# Reading a nanobody interface on an ABM domain

An aspartate on a strand of the target, an ABM domain-containing protein, offers its negative charge to both an arginine and a lysine of our starting nanobody. The rest of the site spans neighboring strands, a helical surface and proline-bearing loops.

Target sequence: MTNTTDQIVLIVAFDPMPGRKEAFREHLFALVRAMSKEPHFVNTIVHDDLNHADRLVLYEIWSGTRERWLREEPQKPYRKTYEEGLPGLLADRIVQWMVPVAEWGSSLTAHIQGE

Starting nanobody: EVQLVESGGGVVQPGGSLRLSCAASGFPLFFRIMYWYRQAAGIERELIASINGFGKTNYVDSVKGRFTISRDNSENTMYLQMNSLRAEDTGLYYCAKRVVVYDGPGGTGSTAEIVWGQGTLVTVSS

A model of the two together, with the target as the first chain:
Amino acid sequence: MTNTTDQIVLIVAFDPMPGRKEAFREHLFALVRAMSKEPHFVNTIVHDDLNHADRLVLYEIWSGTRERWLREEPQKPYRKTYEEGLPGLLADRIVQWMVPVAEWGSSLTAHIQGE
Amino acid sequence: EVQLVESGGGVVQPGGSLRLSCAASGFPLFFRIMYWYRQAAGIERELIASINGFGKTNYVDSVKGRFTISRDNSENTMYLQMNSLRAEDTGLYYCAKRVVVYDGPGGTGSTAEIVWGQGTLVTVSS
Repeated sequence: MTNTTDQIVLIVAFDPMPGRKEAFREHLFALVRAMSKEPHFVNTIVHDDLNHADRLVLYEIWSGTRERWLREEPQKPYRKTYEEGLPGLLADRIVQWMVPVAEWGSSLTAHIQGE
Repeated sequence: EVQLVESGGGVVQPGGSLRLSCAASGFPLFFRIMYWYRQAAGIERELIASINGFGKTNYVDSVKGRFTISRDNSENTMYLQMNSLRAEDTGLYYCAKRVVVYDGPGGTGSTAEIVWGQGTLVTVSS
């Protein structure tokens, strides 16, 4: 069981423009690499959605509050670059905010980072 | 079911102002990319403004500086504040979002579609 006081989760579904999944994925991975270095970043998993051929889904874990995330993370310079590149790549983005309640099995919410 | 309902249109003098509303249901506006379009008689719909999930806005040159798009996530409503209105601004105003329709599990394709509201009429008459 992982004890995860003051963590939040984002579930972000991305619908790329038709034919643009690979280009969008590369653009998204650049964002993920940059944000993974942030002090409050805990973990993310990027998924292909087995029910929606081009949809990508991020499961993101951050320490701190939703208020902190909204105040600080959108202001990072690399997010400006990311957002400026989205026209023509991304049709829709759906965000859900969650708080972890419990975890069984692996320690996704307290993951030891690979090298 | 995704639905968009525009309101706030009307008749106004040149130089006047109107605020349009786009009430969304069936999905939260939070972090969504949303659009305003307009359509003058006999012309195809024209994209005029957009707002992303973090509030960054973009405008076409013909409305920049006069129109302001905003959103209120607690009311699930997007707005278009239109100032310094001109006769050429007359038309039907639509809010819109993009959706992607997939062929199903393991499907081979997808189609980008636009969900429209019914439109609200703005008439700028001298």

The structures here are computed rather than measured, so read every effect on binding as a prediction. Numbering runs sequentially along each chain, without an antibody scheme, and residues belong to the nanobody unless marked as the target's. Each round mutates the baseline, the best design so far.

At the start, R32 in CDR1 and K97 in CDR3 form salt bridges with that aspartate, target D92. F30 and F31 lie against target W97, CDR2 faces the helical surface around target E83, and CDR3 extends toward target D15 and P18.

## The loop patch and the strand face

Round 1 combines N52V and S110Y. In this binder, the pair greatly boosts predicted binding. In CDR2, N52 hydrogen-bonds to target E83, whereas valine rests against target E83 and P87. In CDR3, S110 only grazes the surface, while tyrosine lies along target P18, A53 and D54 and hydrogen-bonds to target D54 and the backbone of target P16. The longer side chain plausibly spans a gap, but this round cannot divide the credit. Both mutations enter the baseline.

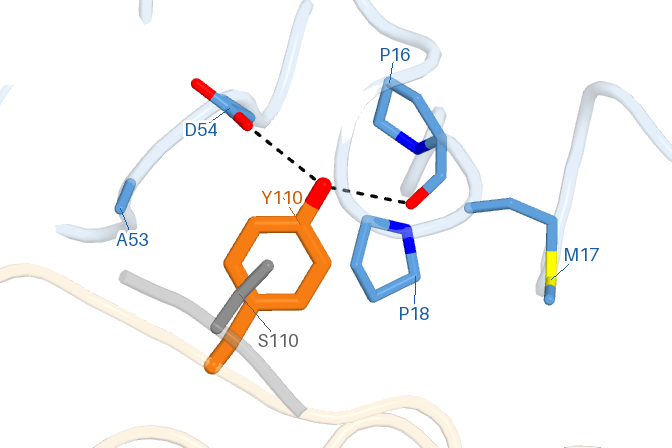
S110Y near target P16, P18, A53 and D54, with the old side chain gray, the new one orange and target residues blue. The close-ups each come from a single predicted structure, whose polar contacts are dashed; only those that persist from model to model count as bonds in the text.

Round 2 tries F31Q in CDR1, which is likely a setback. Glutamine keeps the backbone hydrogen bond to target R93 and adds a hydrogen bond to target W97, but loses the ring's packing against target R93. A polar contact seems a poor substitute for phenylalanine on this strand face, and F31 stays.

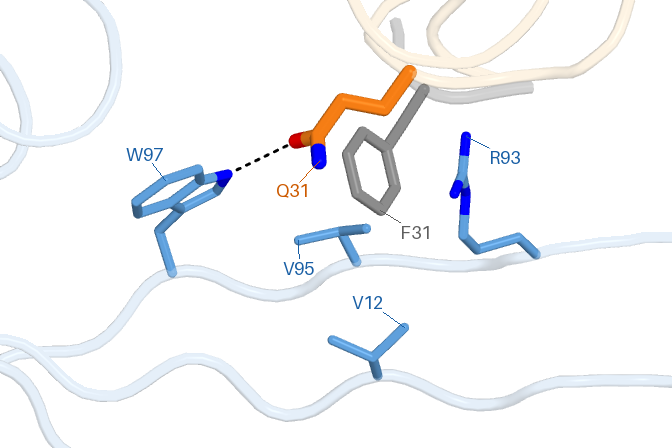
F31Q beside target V12, R93, V95 and W97.

In round 3, the binder bearing V100Y is predicted to stick to the target less well than the baseline. This CDR3 valine touches target D15. Tyrosine also reaches target P18 and A91 and hydrogen-bonds to the backbone of target P16. Meanwhile, Y110 loses its hold on target P16 and P18, suggesting that the tyrosines compete for the same spot.

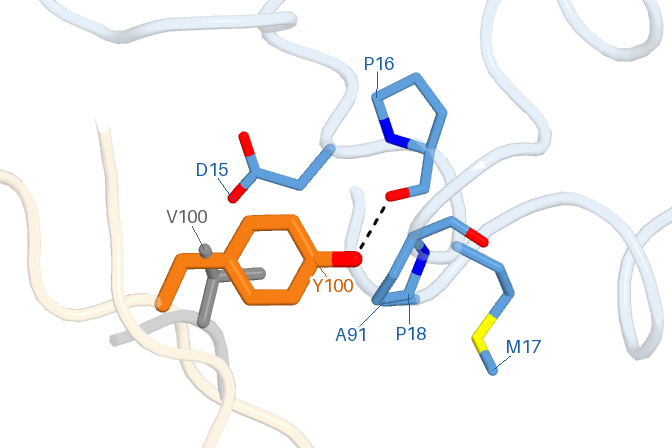
V100Y among target D15, P16, P18 and A91.

For round 4's F31W and A112F, the computed binding verdict is unfavorable. Tryptophan keeps the contacts of F31 and extends to target L10 and W69. In CDR3, F112 meets target M17 and P18, just as alanine does. The contacts do not explain the decline, and neither mutation is kept.

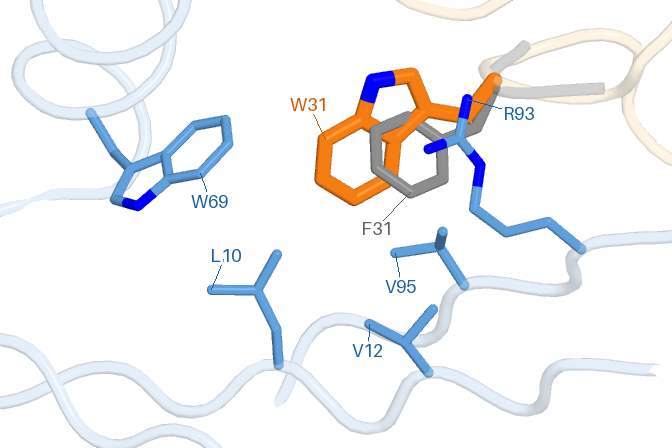
F31W with target L10, V12, W69, R93 and V95.

Round 5 makes Y110F, and in the model this mutant looks like a step backward. The ring still touches target P18 and D54, but the hydrogen bonds to target P16 and D54 vanish, along with the contact to target A53. Since only a hydroxyl is removed, we can infer that this group helps anchor Y110 between the target's loops.

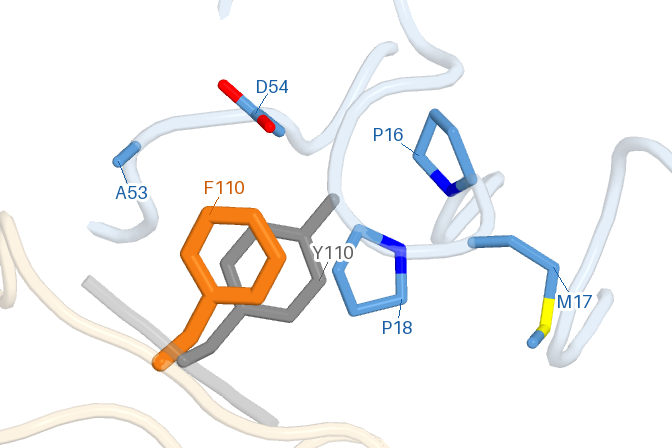
Y110F beside target P16, P18, A53 and D54.

## CDR1 and CDR2 across strands and helices

Round 6 applies F31V and F54L, together predicted to be strongly detrimental to binding. Valine retains target V95 but loses the packing and backbone hydrogen bond with target R93. In CDR2, leucine retains target P74 but loses target W69. Both side chains appear to lack the reach of the rings they replace, though their separate costs are unknown.

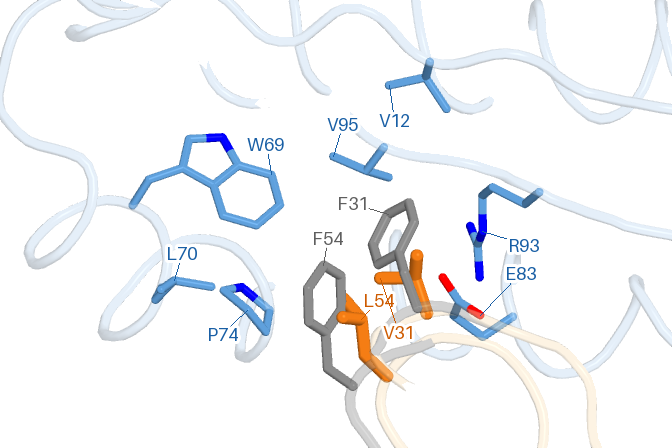
F54L and F31V with target W69, P74, R93 and V95.

Round 7 pairs V52S with R98K, which reduces predicted binding. Serine hydrogen-bonds to target E83 but gives up valine's contact with target P87. In CDR3, lysine stays against target A91 without reaching target M17 as arginine does. Lost packing at either position could be responsible.

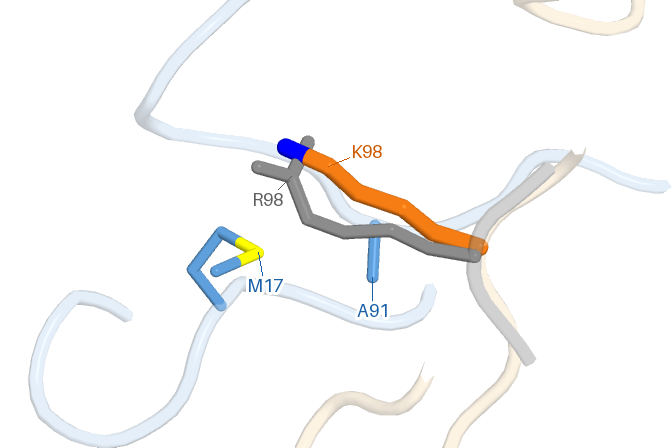
R98K next to target M17 and A91.

Round 8 brings R32Y, likely a major setback. Arginine supplies a salt bridge to target D92 and a hydrogen bond to the backbone of target R93. The tyrosine cannot be placed reliably, so its contacts are uncertain. A neutral ring cannot replace the charge pairing, however, which probably contributes to the loss.

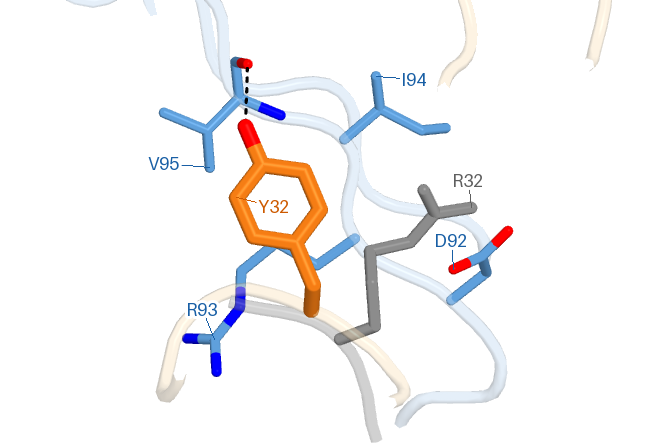
R32Y near target D92, R93, I94 and V95.

In round 9, the binder bearing K56Q is expected to hold the target better than the baseline. This CDR2 lysine forms a salt bridge with target E84, whereas glutamine keeps only the contact with target E83. Elsewhere, F54 gains packing against target R79 and E83, and F30 against target V95. Better seating of these rings may outweigh the lost salt bridge. Q56 joins V52 and Y110 in the baseline.

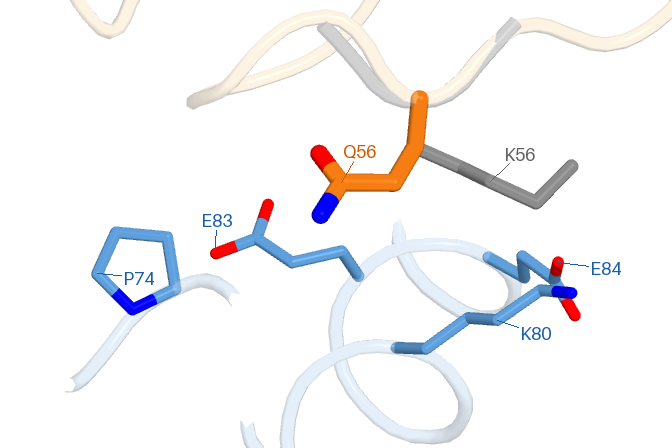
K56Q beside target K80, E83 and E84.

## Around the target's acidic side chains

For round 10's K97P and Y110R, the predicted verdict is unfavorable. Proline gives up the salt bridge to target D92 and finds no lasting contact. Arginine merely brushes target P18, abandoning tyrosine's hydrogen bonds and broad packing. CDR1 also loses contacts with target R93. With several regions disturbed, we cannot assign the cost to one mutation.

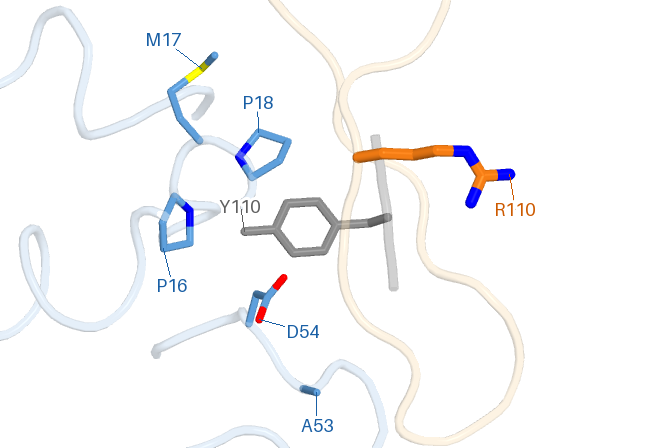
Y110R near target P16, P18, A53 and D54.

Round 11 makes V52R, and the modeled mutant looks like a large step backward. Valine sits against target E83 and P87, while arginine only skims target E83 and R93 and forms no salt bridge. Nearby, F54 loses target R79 and E83. The long, charged side chain probably fits poorly here despite the neighboring acid.

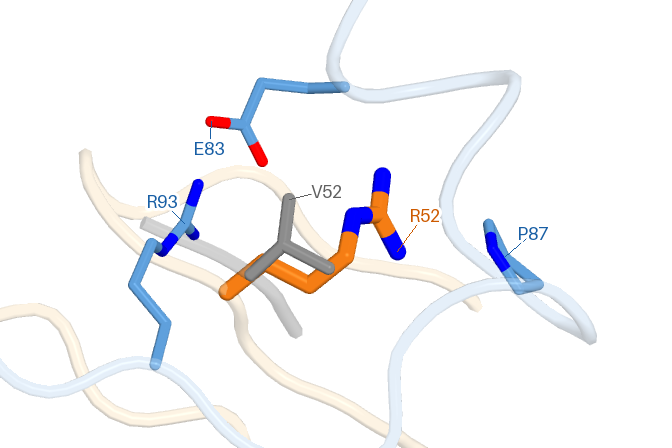
V52R with target E83, P87 and R93.

Applied in round 12, F31D is predicted to be detrimental to binding. Aspartate touches target V95 but loses the packing and backbone hydrogen bond with target R93. Next door, R32 loses its salt bridge to target D92. As with glutamine, a polar group seems unable to stand in for the ring, and the negative charge may also unsettle R32.

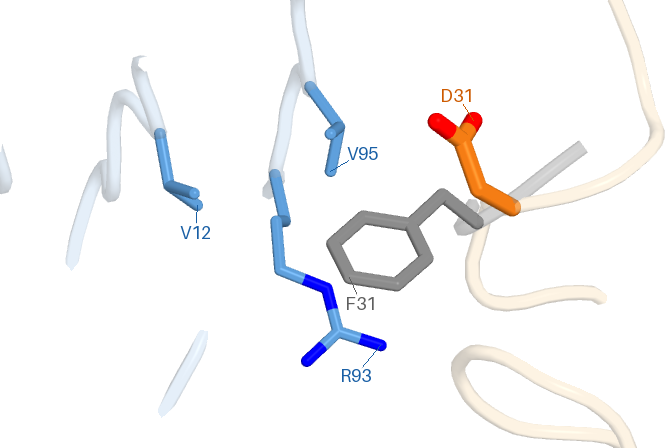
F31D beside target V12, R93 and V95.

Round 13 combines F31A and Q56L, which together lower computed binding. Alanine preserves the backbone hydrogen bond but loses the packing against target R93 and V95. Leucine adds target E84 to the existing contact with target E83, while F54 loses target R79 and E83. The missing ring at position 31 could explain the result, so leucine's own effect remains open.

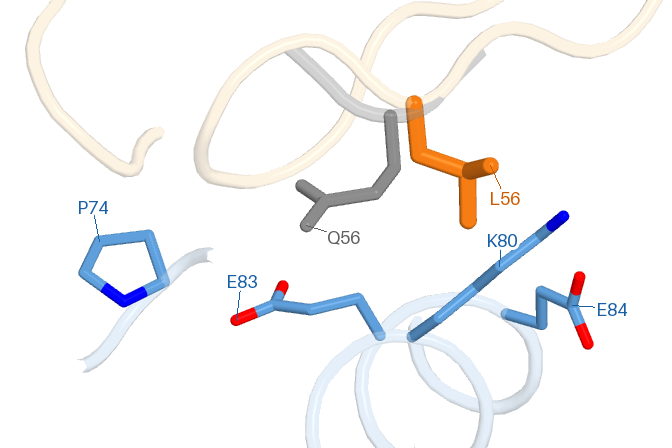
Q56L near target K80, E83 and E84.

## The CDR3 flank and the helical rim

Round 14 tries V100L, which is likely a setback. Leucine touches target D15 just as valine does, while Y110 loses target M17. Those changes are modest, but alongside V100Y they suggest that extra bulk at position 100 interferes with Y110.

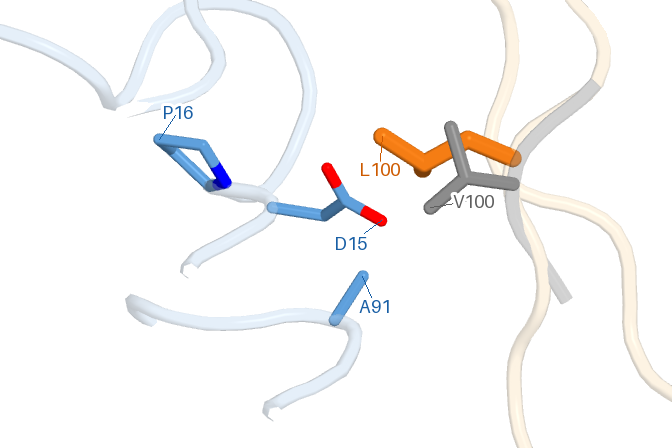
V100L with target D15, P16 and A91.

In round 15, the binder bearing Q56H and R98Y is predicted to stick better than the baseline. Histidine keeps target E83 and adds target K80, while tyrosine covers target M17 and A91 as arginine does. Y35 and S50 also come into contact with target P87, although F54 loses target R79 and Y110 loses target M17. The new rings may offer better packing surfaces, but neither is tested alone. Both are carried forward.

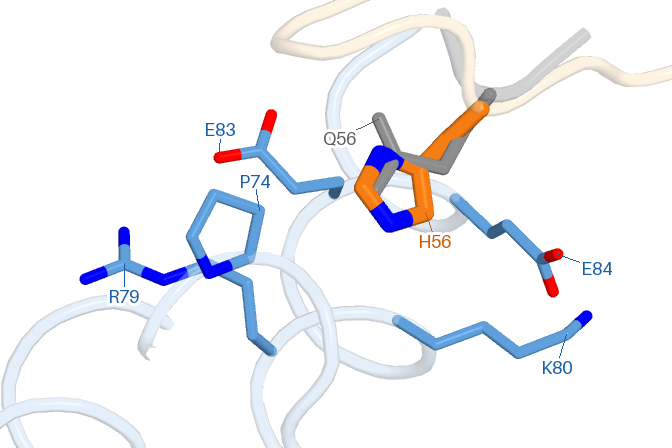
Q56H among target R79, K80, E83 and E84.

For round 16's G53K in CDR2, the computed verdict is strongly unfavorable. Glycine makes only glancing contact with target E83 and R93. Lysine gains a salt bridge to target E83 but brings its positive charge close to target R79 and R93, and F31 loses packing against target V12 and R93. Repulsion and crowding plausibly outweigh the new pairing, so G53 stays.

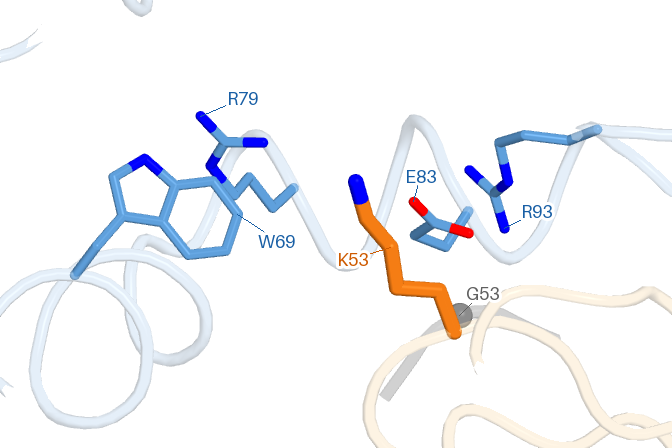
G53K near target W69, R79, E83 and R93.

## What this target wants from a binder

The best design of the series is the round 15 baseline, which differs from the start by N52V, K56H, R98Y and S110Y. It is predicted to bind far better than the start, and its interface is modeled with confidence.

Final sequence: EVQLVESGGGVVQPGGSLRLSCAASGFPLFFRIMYWYRQAAGIERELIASIVGFGHTNYVDSVKGRFTISRDNSENTMYLQMNSLRAEDTGLYYCAKYVVVYDGPGGTGYTAEIVWGQGTLVTVSS

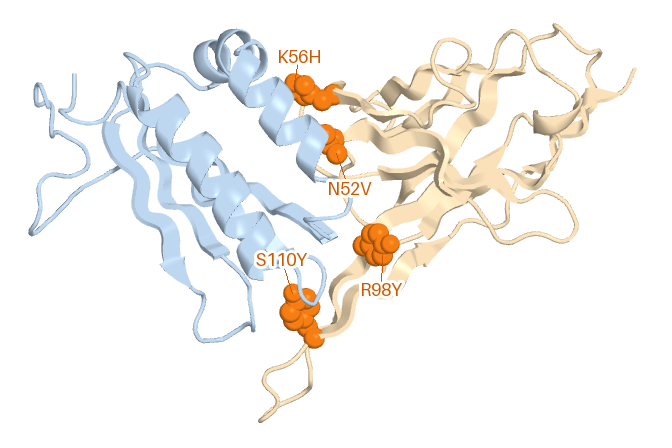
The whole final complex, with the target pale blue, the binder pale orange and side chains that differ from the start as orange spheres.

Along the strands, the predictions favor phenylalanine at position 31 against target V12, R93 and V95, with positive charges at positions 32 and 97 for target D92. The evidence is more direct for R32, since K97 changes only as part of a pair. At the loops, they favor tyrosine at position 110 for both its ring and its hydroxyl, with a compact valine at position 100.

On the helical side, the predictions favor valine at position 52, glycine at 53, phenylalanine at 54, and glutamine or histidine over lysine at 56. Tyrosine at position 98 covers target M17 and A91. Support for F54, H56 and Y98 comes from paired mutations only.

The predictions argue against polar replacements for F31, extra bulk at position 100, and long, positive side chains at positions 52 and 53. On this surface, weigh any new hydrogen bond or salt bridge against the packing it displaces, including that of neighboring residues.